The site addressed here, on the Actinomycetota protein TsaB (tRNA (adenosine(37)-N6)-threonylcarbamoyltransferase complex dimerization subunit type 1), poses a mixed chemical problem. Its helices expose leucine, isoleucine and alanine alongside charged and hydroxyl-bearing side chains. A binder must cover greasy surface while accommodating groups that are costly to take out of water.

Target sequence: MLILAFDTATERATSAIVSDGEVLGERVSRASTVLEDVDALLRQAGAHAGDLDALAVGTGPGSFTGTRIGLAAARGLALALGVPVAGVSTLDALAAGAPGALPVIDARRREIFVPGPRVLAPADLLLEPATVCVGDGAVLYREVLESAGAEVPPDEDERHVPRARFHAQLARSFGDAGLVEPIYVRMPDAERAAR

Starting design, a helical minibinder of 78 residues: GFEELKKELYEFADELFGYPIAEEAKQLLKGAIKWLKENVLSRDDISEENAKTVKKIIELLKEIVKKIEKVQEEAKKQ

Here is the predicted structure of the unmutated complex.
């Protein structure tokens, strides 16, 4: 089973080609070039787009714009190829790449997304001592998280990136491309007013 | 289906402004158009019905790109 996976929910877009659990290639880039990377990955694997059996796509939470355009691209490709799609949480992909760590994604407006999924201010996150935090939210709010006792790997550590090999690994219920939806976590302005 | 994709893309474009993210989204859509032409429409084994569907998707993507470009161009005139 040949799976194309990609995630554009965070600033670092990722893509991978996986065959029966074997990673044939993986790239980290930006949403603007992710499909050029996919093209290169197919060539590197000695495969054609028609050989793809399924897509796996990051559903966020993350960048509102980045998540939506990535899902739209996945839906368009799946319709054109006649293949099913599985949505995979961007938080789950981060966690799979860093077993035991807490994935933390920048939610903008001085907030973060964490498993639940939940959105909150970084200072409100309750941490066990020495919790390892990964993701672009962990990098952005390193000082707050480390002051609370967390460990945040160096900024360039690959564990901060939702690597698309894990989307392919975690993908389960492949189905109609129209059924894949972004994960929306942020509450409307009412949550902010309640603070 | 196609109608759901169309709805999502038009709603997405209506929410974009002349921000750096709009440029990145535009380039991803252009990449998808190129990718579909080179990897799907070019296939010798594509059915006539599937080719028609892919051409519709490509035309939709082109329409969205033009919508984004128009918004970006109007923002530059200010």
């Amino acid at each position: 089973m040949l799976i194309l996976a990609f995630d554009t929910a965070t600033e670092r877009a990722t893509s991978a080609i996986v065959s029966d659990g074997e990673v044939l290639g993986e790239r980290v880039s930006r949403a603007s070039t992710v499909l050029e990377d996919v093209d290169a990955l197919l060539r590197q694997a000695g495969a054609h787009a028609g050989d793809l059996d399924a897509l796996a796509v990051g559903t966020g939470p993350g960048s509102f714009t980045g998540t939506r355009i990535g899902l739209a691209a996945a839906r368009g490709l799946a319709l054109a190829l006649g293949v099913p799609v599985a949505g995979v949480s961007t938080l789950d992909a981060l966690a799979a790449g860093a077993p035991g760590a807490l994935p933390v994604i920048d939610a903008r407006r001085r907030e973060i997304f964490v498993p639940g999924p939940r959105v909150l201010a970084p200072a409100d996150l309750l941490l066990e001592p020495a919790t390892v935090c990964v993701g672009d939210g962990a990098v952005l709010y390193r000082e707050v998280l480390e002051s609370a006792g967390a460990e945040v790997p160096p900024d360039e550590d690959e564990r901060h990136v939702p690597r698309a090999r894990f989307h392919a690994q975690l993908a389960r219920s492949f189905g109609d491309a129209g059924l894949v939806e972004p994960i929306y976590v942020r509450m409307p302005d009412a949550e902010r007013a309640a603070r | 289906g196609f109608e759901e994709l169309k709805k999502e893309l038009y709603e997405f474009a209506d929410e974009l402004f002349g921000y750096p993210i709009a440029e990145e989204a535009k380039q991803l859509l252009k990449g998808a158009i190129k990718w579909l032409k080179e990897n799907v429409l070019s296939r010798d084994d594509i059915s006539e019905e599937n080719a028609k569907t892919v051409k519709k998707i490509i035309e939709l993507l082109k329409e969205i790109v033009k919508k984004i470009e128009k918004v970006q161009e109007e923002a530059k005139k200010q």

All structures and binding effects described here are predicted by computation, and none is measured. Each trial alters the current lead, initially the starting design, and is compared with it.

## Trial 1: L5V

Problem: How does the binder respond to L5V, in helix 1?

Solution: It ranks far worse. Binder Leu5 rests against target Ala72, Arg75 and Leu79, whereas the valine variant cannot be placed reliably. Valine is shorter and less suited to a helix, so lost reach or a weakened helix may be responsible. Leu5 stays.

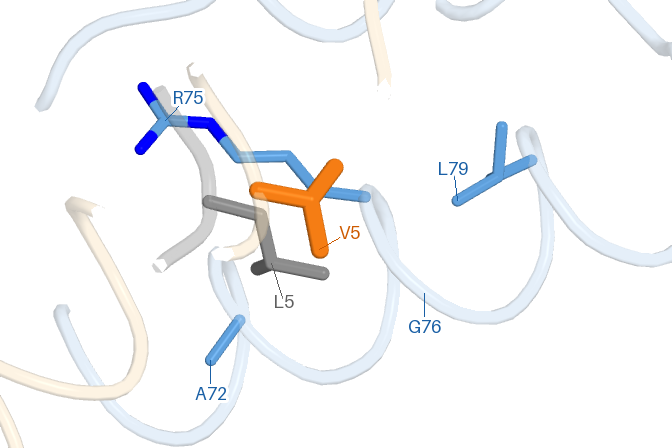
L5V near target Ala72, Arg75 and Leu79, with the old side chain in gray, the new one in orange and target residues in blue. Only one of the repeated predictions is pictured each time, with dashes for its possible hydrogen bonds; the text goes by what most predictions agree on, which may be fewer bonds.

## Trial 2: L36S

Problem: What follows from L36S, in helix 2?

Solution: The variant is less likely to bind, by the model, and is dropped. Binder Leu36 meets target Leu77, and with serine no dependable binding arrangement emerges. A small hydroxyl group probably replaces leucine's hydrophobic bulk poorly, either against the target or within the binder.

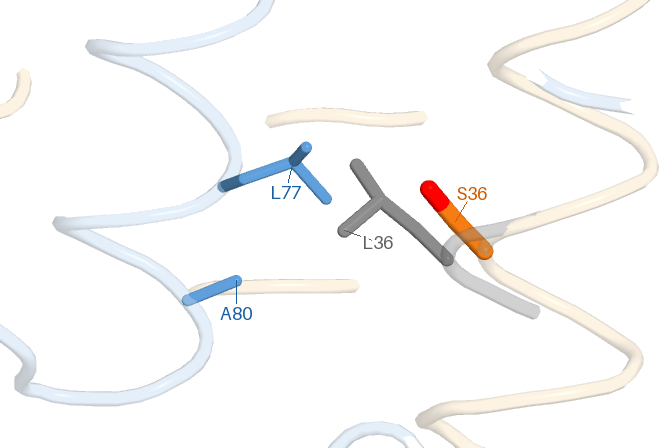
L36S beside target Leu77 and Ala80.

## Trial 3: Y19D

Problem: Does Y19D, in the loop after helix 1, change the ranking?

Solution: It stays about the same. Binder Tyr19 has no persistent contact with the target, and aspartate only grazes target Thr65, apparently too little to matter in this design. The current lead is unchanged.

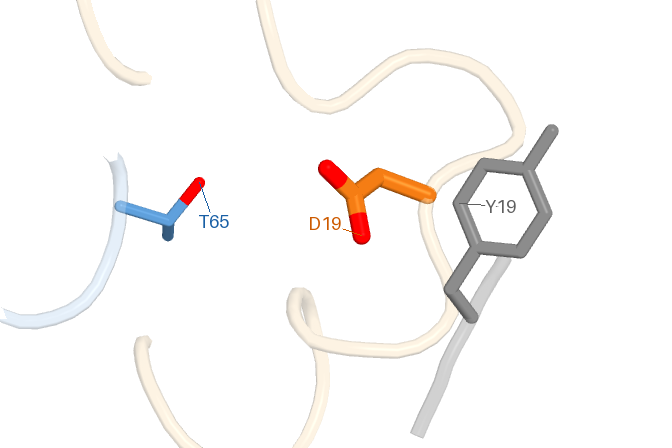
Y19D with target Thr65.

## Trial 4: R43N/I57M

Problem: How does R43N/I57M fare, altering the loop after helix 2 together with helix 3?

Solution: It ranks far worse and is discarded. Binder Arg43 only brushes target His48 and Gly50, while binder Ile57 sits against target Leu79 and Ala80. The variant's placement is uncertain. Flexible methionine may fit less well than compact isoleucine, but either substitution could be at fault.

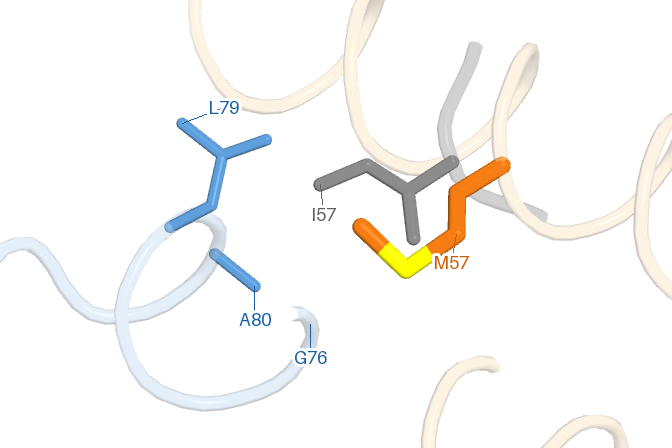
I57M facing target Gly76, Leu79 and Ala80.

## Trial 5: L9F/E24L

Problem: What is the effect of L9F/E24L, in helices 1 and 2?

Solution: By the model, binding is far less likely, so neither is kept. Binder Leu9 touches target Ala72. Binder Glu24 lies along target Arg30, Ala31 and Ser32, forming a salt bridge to the arginine and a hydrogen bond to the alanine's backbone. The variant yields no trustworthy complex, perhaps through crowding by phenylalanine, loss of those polar links, or both.

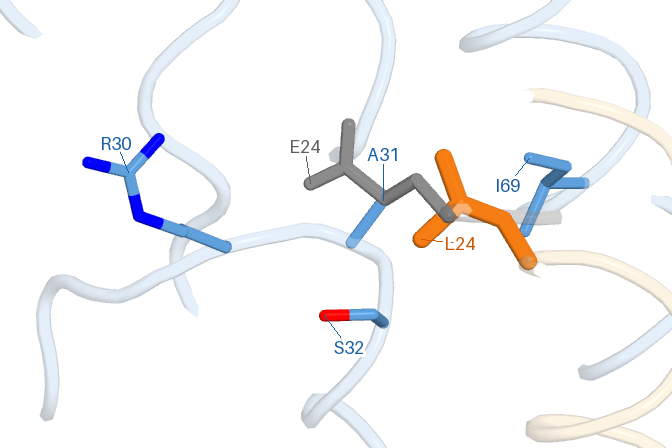
E24L among target Arg30, Ala31, Ser32 and Ile69.

## Trial 6: E15D/W35F

Problem: Where does E15D/W35F, in helices 1 and 2, leave the design?

Solution: It ranks better and becomes the current lead. Binder Asp15 keeps glutamate's salt bridge to target Arg68 but loses its contact with target Phe64. Binder Phe35, like tryptophan, meets target Val38, Ala49 and Leu77, while exchanging target Leu35 and Leu81 for Asp39 and Leu42. Both substitutions preserve chemical character in a smaller side chain, and this trial cannot separate their contributions.

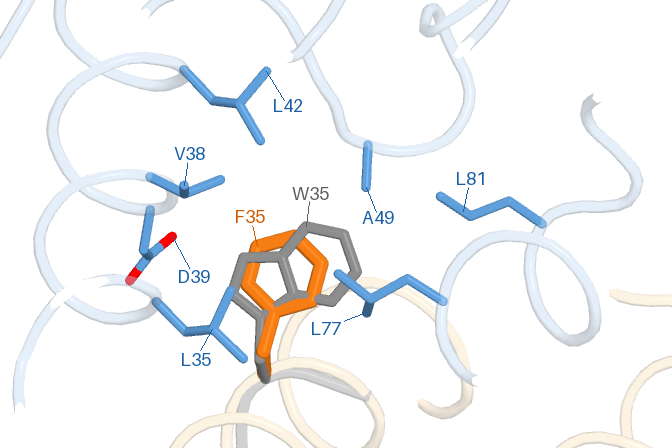
W35F amid target Leu35, Val38, Asp39, Leu42, Ala49, Leu77 and Leu81.

## Trial 7: A32L

Problem: What does A32L do in the middle of helix 2?

Solution: It makes the design far more likely to bind, by the model, and is carried forward. Binder Ala32 scarcely reaches target Leu35, whereas leucine nestles against target Leu35, Ala73 and Leu77. Binder Leu28 and Phe35 also gain contact with target Leu35, although binder Leu36 loses target Leu77. The likely explanation is that leucine fills a hydrophobic space that alanine leaves open.

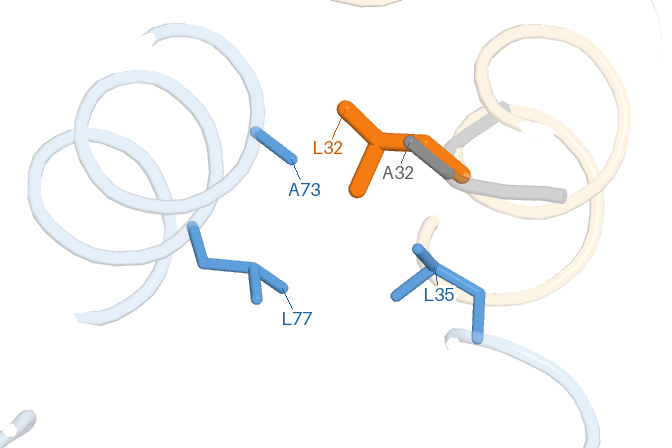
A32L with target Leu35, Ala73 and Leu77.

## Trial 8: F35L

Problem: How does F35L, a turn further along helix 2, compare?

Solution: It ranks worse, and binder Phe35 remains. Leucine still touches target Asp39 and Leu77 but gives up target Leu35, Val38, Leu42 and Ala49. This broad patch seems to need the surface of an aromatic ring as well as hydrophobicity.

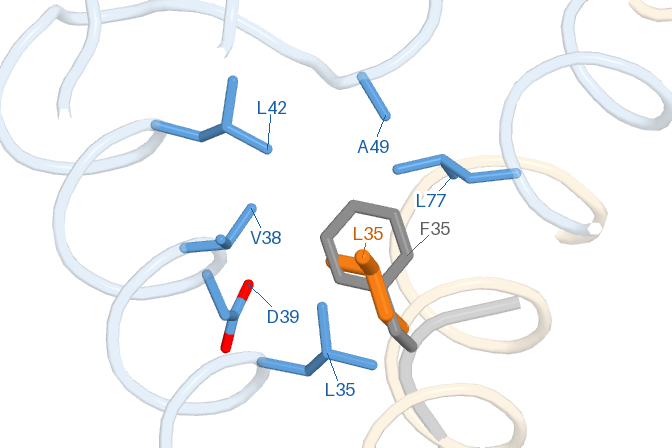
F35L amid target Leu35, Val38, Asp39, Leu42, Ala49 and Leu77.

## Trial 9: Y19D

Problem: What happens when the loop substitution Y19D is made in the current lead?

Solution: The design ranks better, and Y19D is adopted. Where binder Tyr19 makes no lasting contact, aspartate now sits against target Thr65 and hydrogen-bonds to it, a natural pairing for a carboxylate and threonine. Since the same substitution is neutral in trial 3, the intervening changes may have positioned the loop to make this bond.

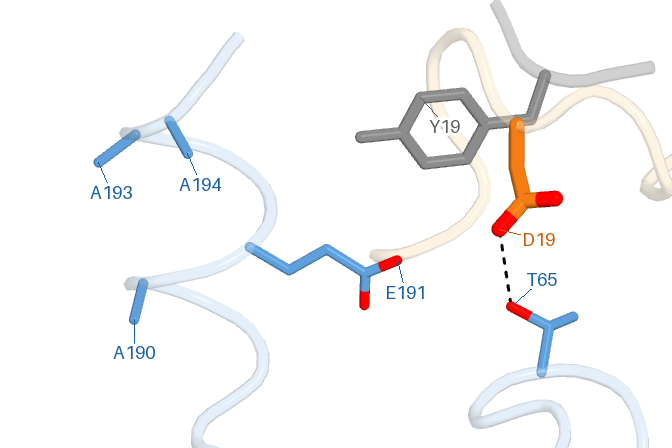
Y19D near target Thr65, Ala190 and Glu191.

## Trial 10: F12R/L28D

Problem: What comes of F12R/L28D, in helices 1 and 2?

Solution: The variant ranks far worse and is set aside. Binder Phe12 covers target Thr65, Arg68 and Ile69, and binder Leu28 covers target Ala31, Val34, Leu35 and Ile69. With both replaced, the model cannot settle on a placement. Burying aspartate among nonpolar groups is plausibly costly, and the new arginine may repel target Arg68, but neither effect is isolated.

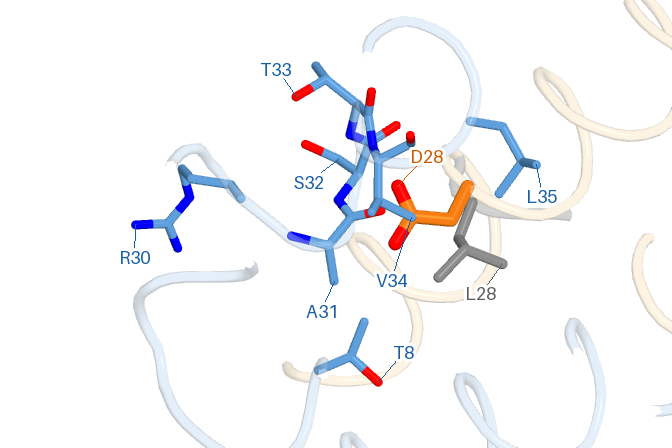
L28D, with the variant superimposed on the earlier design's pose, near target Ala31, Val34 and Leu35.

## Trial 11: E8D

Problem: Does E8D, in helix 1, make a difference?

Solution: Binding is about as likely as before, by the model. Binder Glu8, which pairs with target Arg68 in the starting design, now forms a salt bridge with target Arg75, and so does aspartate. Arginine's flexibility probably accommodates the shorter acid. Glu8 is retained.

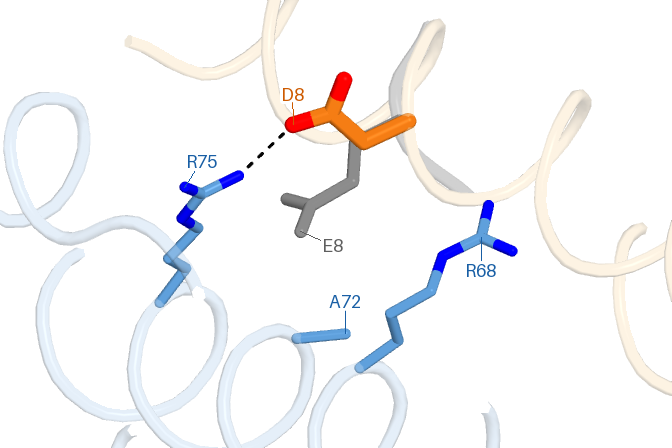
E8D beside target Arg68, Ala72 and Arg75.

## Trial 12: L28I/V54L

Problem: How does L28I/V54L, in helices 2 and 3, rank?

Solution: Far worse, so the current lead stands. Binder Ile28 holds on to target Ala31 and Ile69 but loses Val34 and Leu35. Binder Leu54 only skims target Ala80, against which valine fits closely, and the salt bridge from binder Glu24 to target Arg30 disappears. Both substitutions remain hydrophobic, which suggests that shape matters, though their effects cannot be told apart.

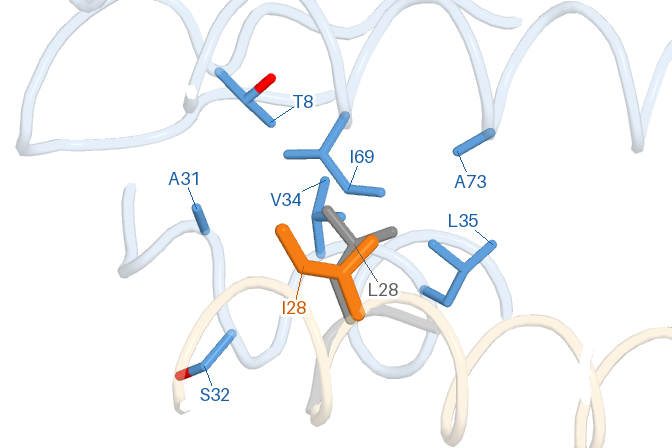
L28I among target Ala31, Val34, Leu35 and Ile69.

## Trial 13: E24L/K26L

Problem: What results from E24L/K26L, both in helix 2?

Solution: The pair makes binding less likely, by the model, and is not kept. Binder Leu24 retains target Ala31 but loses Ser32 and the salt bridge to Arg30. The hydrogen bond from binder Asp19 to target Thr65 also goes. Neither residue at binder position 26 steadily touches the target, so the missing acid is the likelier cause, although K26L could act indirectly.

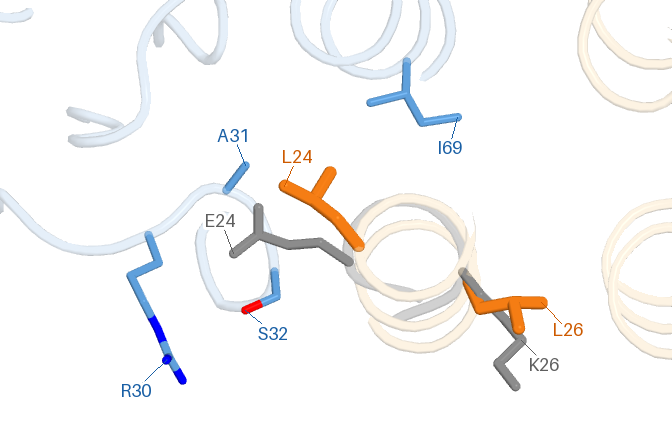
E24L/K26L with target Arg30, Ala31, Ser32 and Ile69.

## Trial 14: E24D

Problem: How does E24D, early in helix 2, fare?

Solution: It ranks about level with the current lead, which keeps Glu24. Aspartate loses contact with target Ala31 but preserves the salt bridge to target Arg30 and still touches Ser32. Taken with the leucine variants, this suggests that charge matters more here than length.

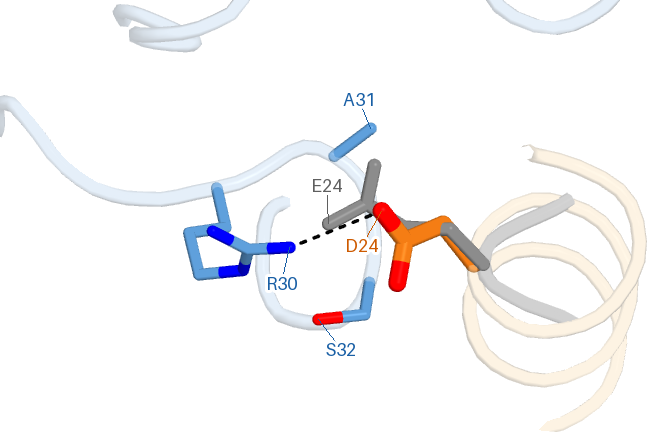
E24D facing target Arg30, Ala31 and Ser32.

## Trial 15: F35W

Problem: What if F35W returns tryptophan to helix 2?

Solution: The ranking hardly moves, and binder Phe35 stays. Tryptophan covers much the same patch, trading target Asp39 for Leu81, while binder Val40 loses its own contact with target Leu81. Either ring appears adequate. This hints that E15D contributes to the gain in trial 6, though the design has changed since then.

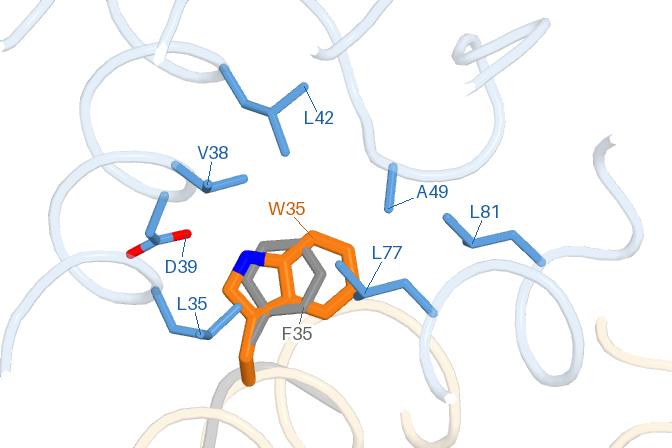
F35W amid target Leu35, Val38, Asp39, Leu42, Ala49, Leu77 and Leu81.

## Trial 16: E4Q/F12Q

Problem: What is the outcome of E4Q/F12Q, both in helix 1?

Solution: The variant is about equally likely to bind, by the model, and is not adopted. Binder Glu4 has no regular target partner, whereas Gln4 touches target Gly178 and hydrogen-bonds to its backbone. Binder Gln12 loses phenylalanine's contact with target Thr65 but stays against Arg68 and Ile69, adding hydrogen bonds to their backbone. These polar links may offset the loss of the ring.

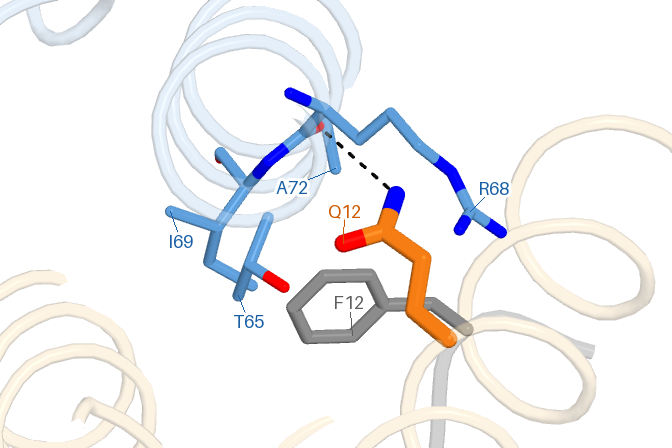
F12Q beside target Thr65, Arg68, Ile69 and Ala72.

## What the target wants from a binder

The best design overall comes from trial 9. It carries E15D/Y19D/A32L/W35F and ranks far better than the start.

Final sequence: GFEELKKELYEFADDLFGDPIAEEAKQLLKGLIKFLKENVLSRDDISEENAKTVKKIIELLKEIVKKIEKVQEEAKKQ

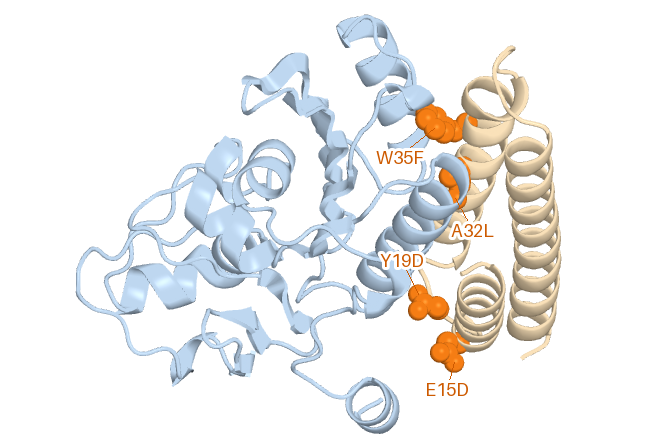
The whole final complex, with the target in pale blue, the binder in pale orange and side chains that differ from the start as orange spheres.

The predictions favor a hydrophobic face on binder helix 2, with leucine at positions 28 and 32 and an aromatic ring at 35, covering the region around target Leu35, Ile69 and Leu77. Binder Leu5, Val54 and Ile57 extend that face over target Leu79 and Ala80. Binder position 12 takes phenylalanine, or glutamine when accompanied by E4Q.

Around this core, they favor acids with specific partners. Binder positions 8, 15 and 24 pair with target Arg75, Arg68 and Arg30, respectively, and either acid serves at 8 or 24. Aspartate at binder position 19 helps when it can hydrogen-bond to target Thr65.

The predictions disfavor shrinking binder Leu5 to valine, Leu36 to serine or Phe35 to leucine. With less certainty, because the substitutions come in pairs, they also argue against putting charge into the hydrophobic face, removing the acid at position 24, or treating hydrophobic side chains of different shapes as interchangeable.